# Mutating a minibinder against a bacterial PIN domain protein

Target, a bacterial PIN domain-containing protein: MTSNKKVFLDINIILDFLEQSRQRHEKTVELIEYLTINNYEICISEDMLTTIYYISKQKTTVLKFLKTIISQWTIFNLGEQVLNCAILAALENDQDLEDLLQCFCAKKNGCSAIITHDKSFYDCGINIFTASEFLQRMKI

Starting minibinder, 77 residues: SPETRRELGQMIDALHRNAPRVLPAAKERKGLSDGEAARIRRQIDEDFRELREFAARNPDARVEIFIEAMEIVAAVN

In silico complex, binder last:
Amino acid sequence: MTSNKKVFLDINIILDFLEQSRQRHEKTVELIEYLTINNYEICISEDMLTTIYYISKQKTTVLKFLKTIISQWTIFNLGEQVLNCAILAALENDQDLEDLLQCFCAKKNGCSAIITHDKSFYDCGINIFTASEFLQRMKI
Amino acid sequence: SPETRRELGQMIDALHRNAPRVLPAAKERKGLSDGEAARIRRQIDEDFRELREFAARNPDARVEIFIEAMEIVAAVN
């Protein structure tokens, strides 16, 4: 598998997938199915696991989900370099630390795209798509 | 919708095809014979058949079906 199929998912994409009541749920399910069918390497960072668990209301369902993605998805460790870069950027700018951790993690690990609906997501030089934008670009 | 049902089936098929990827490592780790590994492979295939039947009856349960498909593959470990 080439690194050009590594797609990093923002944490809100995961939450949209897991929670049927969220506005973007249906589009996000379509995205995750598309990535799976087309053998994309779906990537997240390790810190997201605890945050997903903390935020989610259905703890048992979330734990089952987390257990299954450990063997099927790619979960990157952050590491000192990513932590330092993200903290320095947060100190220098009014930027969300979690977004910075995800962005620098995706960059260090060679992800070709980040999928998020956050228009203010930090620009670390990786192509950023909403779920709809990614599907429109790749399915046509 | 028909498109949604087709996408769901394609997703199940993609995850079902991952079973050959995980079974060799599990066979080695557990010290399984070829016969034992073959029985596990048949159980995986049976579980996916049942999942497809569930999906046909419950096409809107896409997240649950995705999680169950991933669990079937993960349980090999």
């Amino acid at each position: 598998m080439t690194s050009n199929k590594k797609v990093f998912l923002d944490i809100n994409i995961i939450l949209d997938f897991l929670e049927q009541s969220r506005q973007r749920h249906e589009k996000t399910v379509e995205l995750i199915e598309y990535l799976t069918i087309n053998n994309y390497e779906i990537c997240i960072s390790e810190d997201m696991l605890t945050t997903i668990y903390y935020i989610s209301k259905q703890k048992t369902t979330v734990l089952k989900f987390l257990k299954t993605i450990i063997s099927q998805w790619t979960i990157f460790n952050l590491g000192e370099q990513v932590l330092n870069c993200a903290i320095l950027a947060a100190l220098e700018n009014d930027q969300d630390l979690e977004d910075l951790l995800q962005c620098f993690c995706a960059k260090k690990n060679g992800c070709s795209a980040i999928i998020t609906h956050d228009k203010s997501f930090y620009d670390c030089g990786i192509n950023i798509f909403t779920a709809s934008e990614f599907l429109q670009r790749m399915k046509i | 919708s028909p498109e949604t049902r087709r996408e769901l089936g394609q997703m199940i098929d993609a995850l079902h095809r991952n079973a050959p990827r995980v079974l060799p490592a599990a066979k080695e780790r557990k010290g399984l014979s070829d016969g034992e590994a073959a029985r596990i492979r048949r159980q995986i295939d049976e579980d996916f058949r049942e999942l497809r039947e569930f999906a046909a009856r419950n096409p809107d349960a896409r997240v649950e079906i995705f999680i169950e498909a991933m669990e079937i593959v993960a349980a090999v470990n």

The site was a mostly helical surface of the target, where hydrophobic F17, I32, F65, I69 and W73 were accompanied by polar T36, T68 and Q72 and acidic E26, E30 and E33. The binder met it with helices 1 and 3. All structures here were computed, so every effect on binding is a prediction rather than a measurement.

## Variant 1: F66P

F66, in binder helix 3, rested against target F17, I32 and W73. Changing it to proline was predicted to diminish binding greatly. No reliable binding arrangement emerged, probably because proline both removes the aromatic ring and disrupts a helix.

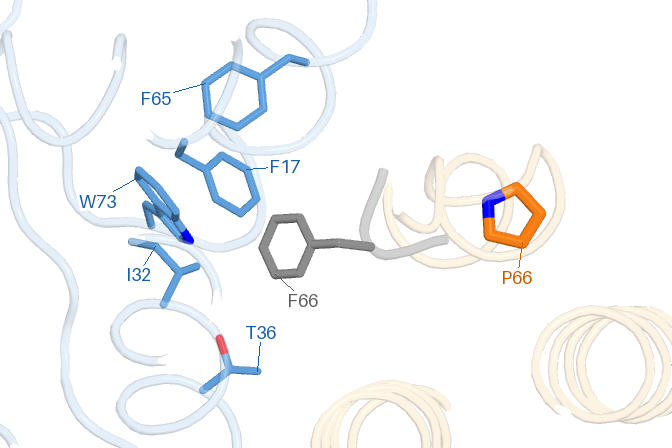
F66P laid onto the earlier design's pose near target F17, I32 and W73, with the old side chain gray, the new one orange and target residues blue. Each close-up shows one of several predicted models, with close polar atoms joined by dashes; a bond that most other predictions lack is treated as absent in the text.

## Variant 2: M70Y

Binder M70, a turn further along, lay against target T68, I69 and Q72. The calculation disfavored tyrosine here. The binder's placement became uncertain, suggesting that a rigid ring fitted this space less well than flexible methionine.

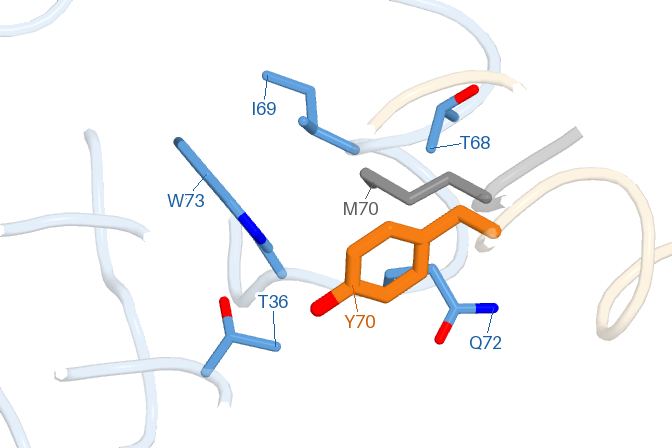
M70Y beside target T68, I69 and Q72.

## Variant 3: E7K + M70F

E7, in binder helix 1, formed a salt bridge with target K139 but sat near the like charges of E30 and E33. It became lysine, while M70, against target T68, I69 and Q72, became phenylalanine. The pair was predicted to diminish binding, and no dependable complex resulted. A ring at 70 may again have been the difficulty, but the mutations were not separated.

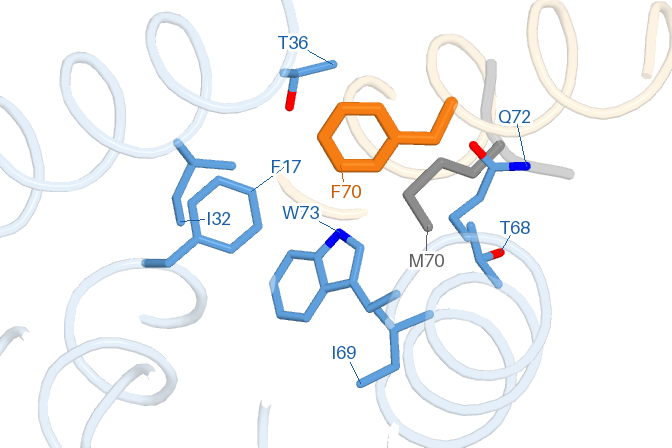
M70F near target T68, I69 and Q72.

## Variant 4: E3A + R62L

Binder E3 only grazed target K139, whereas R62, in helix 3, formed salt bridges with target E26 and E33 and leaned on V29. This combination was disfavored by the calculation, which could not place it with confidence. Leucine cannot pair with acids, a plausible cause, although E3A may have contributed.

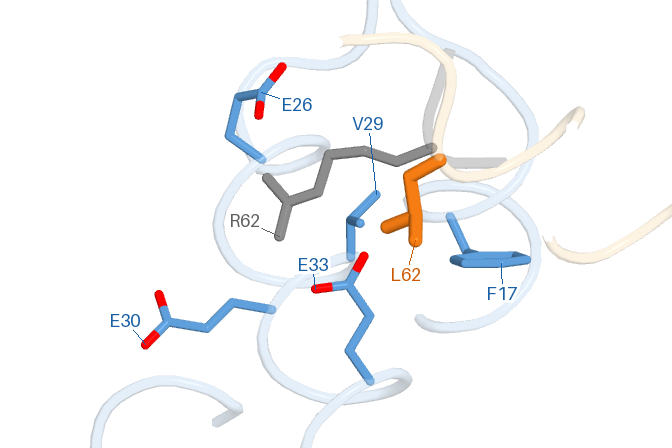
R62L laid onto the earlier design's pose near target E26, V29 and E33.

## Variant 5: N18T + V63L

N18, in binder helix 1, had no consistent partner, and V63, in helix 3, touched target F17. Mutating both was predicted to diminish binding. With no trustworthy model of the complex, the cause remained unclear.

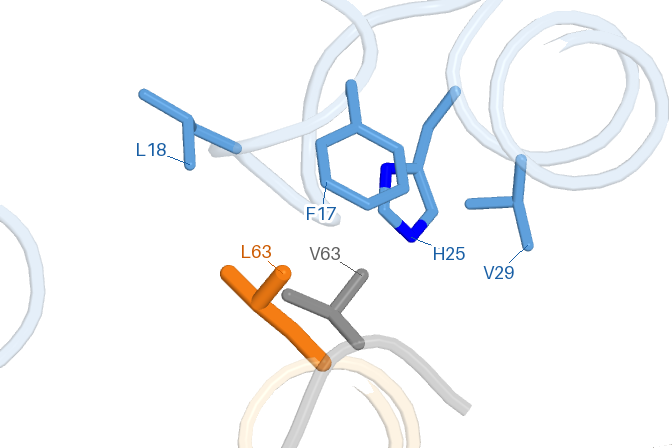
V63L near target F17, L18 and V29.

## Variant 6: F66Y

Tyrosine added a hydroxyl to the binder ring that contacted target F17, I32 and W73. The calculation favored this variant, which replaced the start as the best design so far. Y66 stayed against target F17 and I32, reached T36 and hydrogen-bonded to W73. The gain probably came from adding a polar bond while preserving aromatic packing.

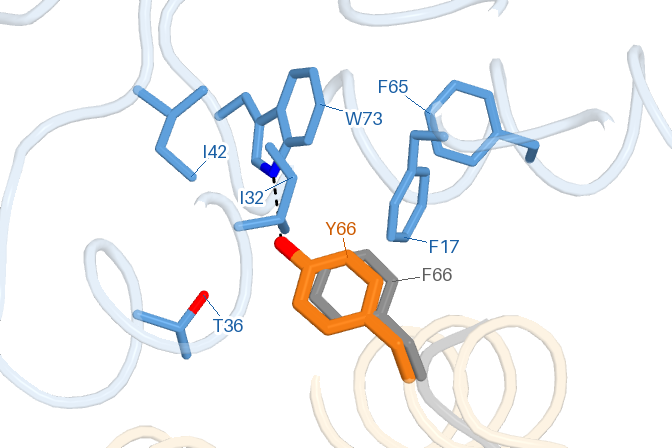
F66Y among target F17, I32, T36 and W73.

## Variant 7: R21Q + Y66M

Binder R21, in helix 1, made no lasting contact, while Y66 packed against target F17, I32 and T36 and bonded to W73. Predicted binding was greatly diminished by the double mutation, and the binder found no well-defined position. Methionine is hydrophobic but lacks the ring and hydroxyl, which may explain this, though R21Q was not tested alone.

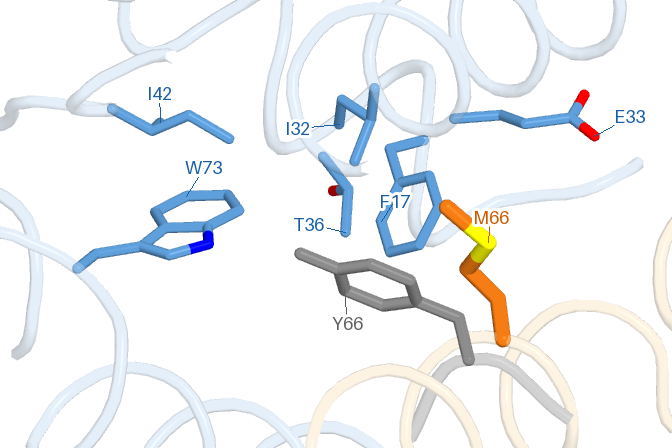
Y66M near target F17, I32 and W73.

## Variant 8: L8A + Y66R

L8, in binder helix 1, brushed target E33, and Y66 occupied the patch around target F17, I32 and W73. The calculation disfavored these mutations together.

The binder shifted. Its R66 paired with target E26 and touched V29, while A8 had no steady partner. Binder N18 and R21 met target I37, R62 met target Q20, and E7 left its charged neighbors. Arginine apparently suited the acidic surface more than the hydrophobic patch, although L8A may also have mattered.

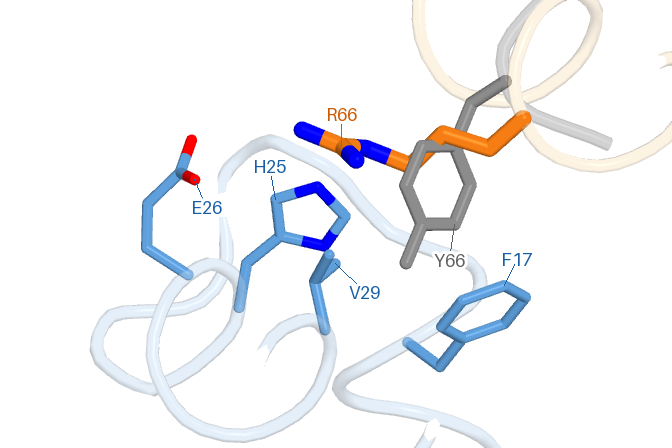
Y66R near target F17, E26 and V29, with the old binder laid onto the new pose.

## Variant 9: R62M

Binder R62 bridged target E26 and E33 and lay against V29. Methionine was predicted to diminish binding sharply. It kept the V29 contact but lost the salt bridges, implying that a long, greasy chain could not substitute for charge. Other contacts rearranged, with binder T4 bonding to target E26 and binder E7 leaving target K139.

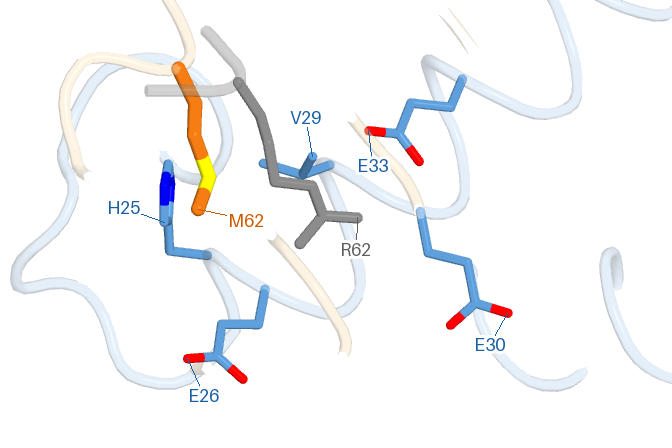
R62M beside target E26, V29 and E33.

## Variant 10: Y66Q

Glutamine replaced binder Y66, the partner of target F17, I32, T36 and W73. This variant was strongly disfavored by the calculation and yielded no convincing complex. Glutamine can hydrogen-bond, so that ability seemed insufficient without a ring.

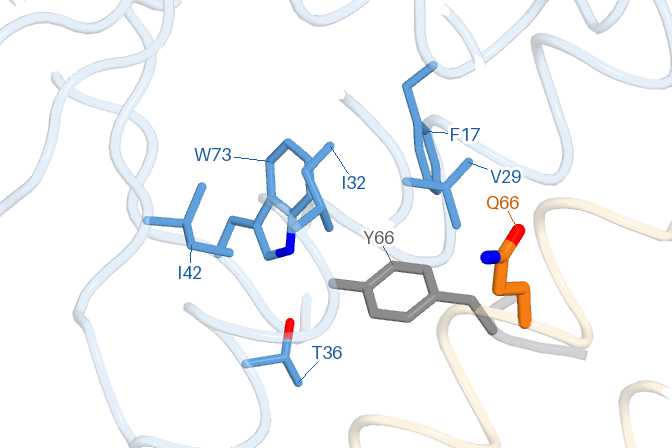
Y66Q near target F17, I32 and W73.

## Variant 11: A74D

A74, late in binder helix 3, made only glancing contact with target S71 and Q72. Aspartate was predicted to boost binding and was carried forward with F66Y. D74 formed a salt bridge with target K67 and a hydrogen bond with S71, and binder M70 gained a backbone hydrogen bond with target Q72. The carboxylate evidently engaged polar groups that a methyl could not.

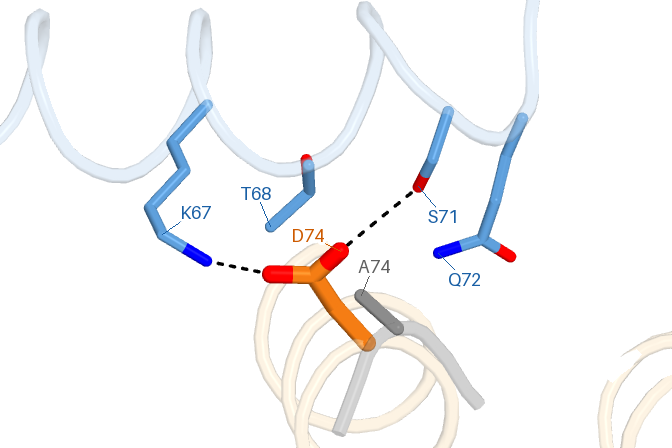
A74D beside target K67, S71 and Q72.

## Variant 12: Y66D

Aspartate next took the place of binder Y66 against target F17, I32, T36 and W73. The calculation disfavored it heavily and settled on no credible arrangement. A short, charged side chain would cover the hydrophobic patch poorly and be costly to bury.

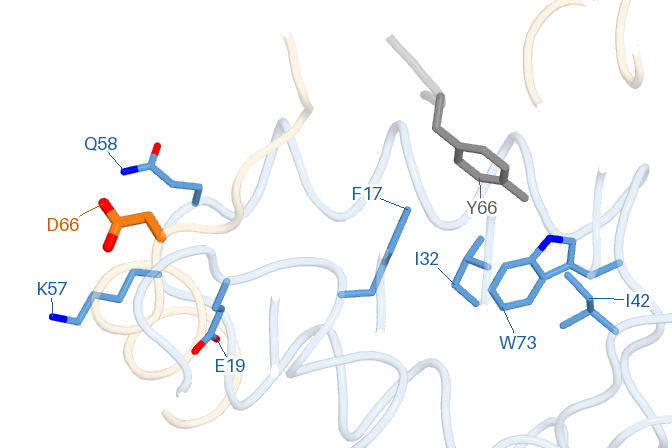
Y66D laid onto the earlier design's pose near target F17, I32 and W73.

## Variant 13: V73Q

V73, in binder helix 3, rested on target Q72. Glutamine there was predicted to diminish binding markedly. It still touched Q72, and binder Y66 gained a hydrogen bond to target T36. However, binder A14 left target T36 and M70 lost its backbone bond to target Q72, so the longer side chain may have unsettled the surrounding fit.

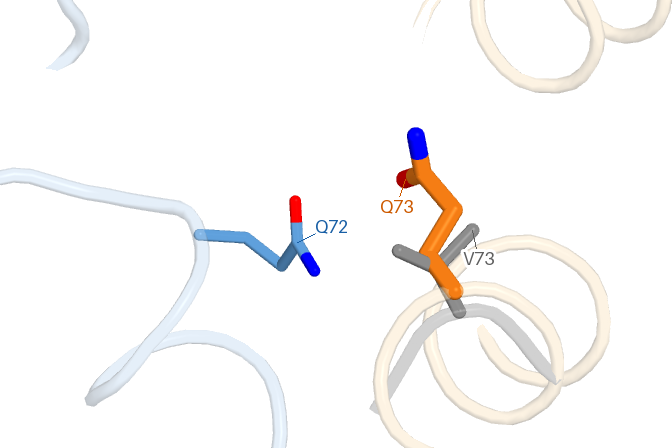
V73Q beside target Q72.

## Variant 14: R62G

Glycine removed the binder side chain that engaged target E26, V29 and E33. The result was strongly disfavored by the calculation. G62 held no steady contact, and despite some new packing elsewhere, binder M70 lost target I69 and its backbone bond to target Q72. Lost charge was again a likely cause, perhaps compounded by a looser helix.

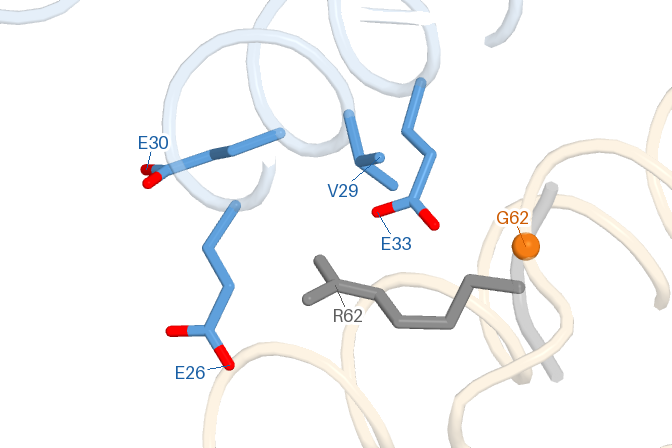
R62G near target E26, V29 and E33.

## Variant 15: V73F

Phenylalanine replaced binder V73 against target Q72. The calculation predicted greatly diminished binding. The ring scarcely reached Q72, and binder A14 and M70 lost the same contacts as with V73Q. Since polar and hydrophobic replacements behaved alike, size or shape was probably the obstacle.

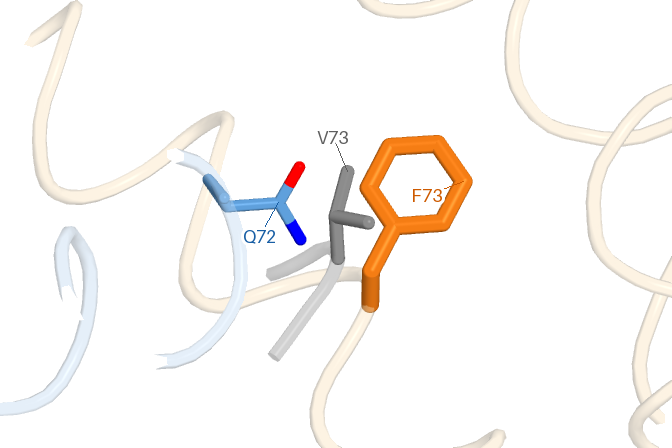
V73F beside target Q72.

## Variant 16: E7R + L15I

In binder helix 1, E7 paired with target K139 near acidic E30 and E33, and L15 touched target T36. Together, the mutations were predicted to boost binding, and both were kept. R7 lay against target E30 and formed a salt bridge with E33, while I15 maintained the T36 contact.

Turning repulsion into attraction plausibly outweighed losing K139, but neither mutation was tested alone. The similar charge reversal in variant 3 had been disfavored, possibly because it came with M70F.

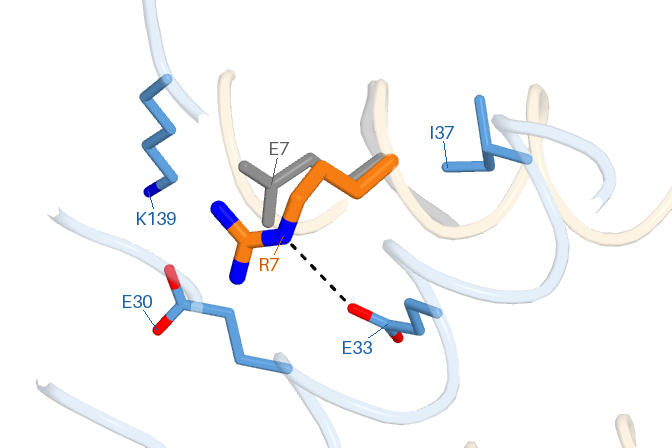
E7R near target E30, E33 and K139.

## The resulting design

The best design overall combined E7R + L15I + F66Y + A74D. The calculation strongly favored it over the start and modeled its interface with confidence.

Final sequence: SPETRRRLGQMIDAIHRNAPRVLPAAKERKGLSDGEAARIRRQIDEDFRELREFAARNPDARVEIYIEAMEIVDAVN

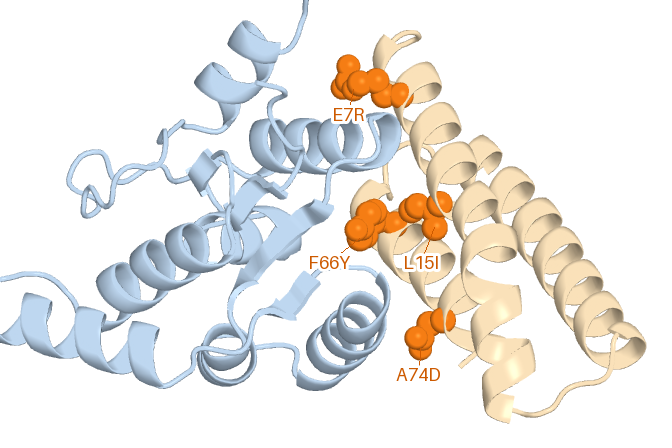
The whole final complex, with the target pale blue, the binder pale orange and side chains differing from the start as orange spheres.

## What this target wants from a binder

The predictions favored an aromatic residue at binder position 66, preferably tyrosine, to cover target F17 and I32 and bond to W73. Around it, binder V63, I67 and M70 packed against the target, while Q10, M11, A14 and I15 in helix 1 covered target T36 and I37.

Complementary charges framed this packing. Arginine was favored at binder position 62, facing target E26, and aspartate at 74, facing target K67 and S71. Arginine at 7, facing target E30 and E33, was favored only as part of a pair with L15I.

The predictions argued against losing the ring at binder position 66, removing the positive charge at 62, replacing flexible M70 with an aromatic residue, or enlarging compact V73.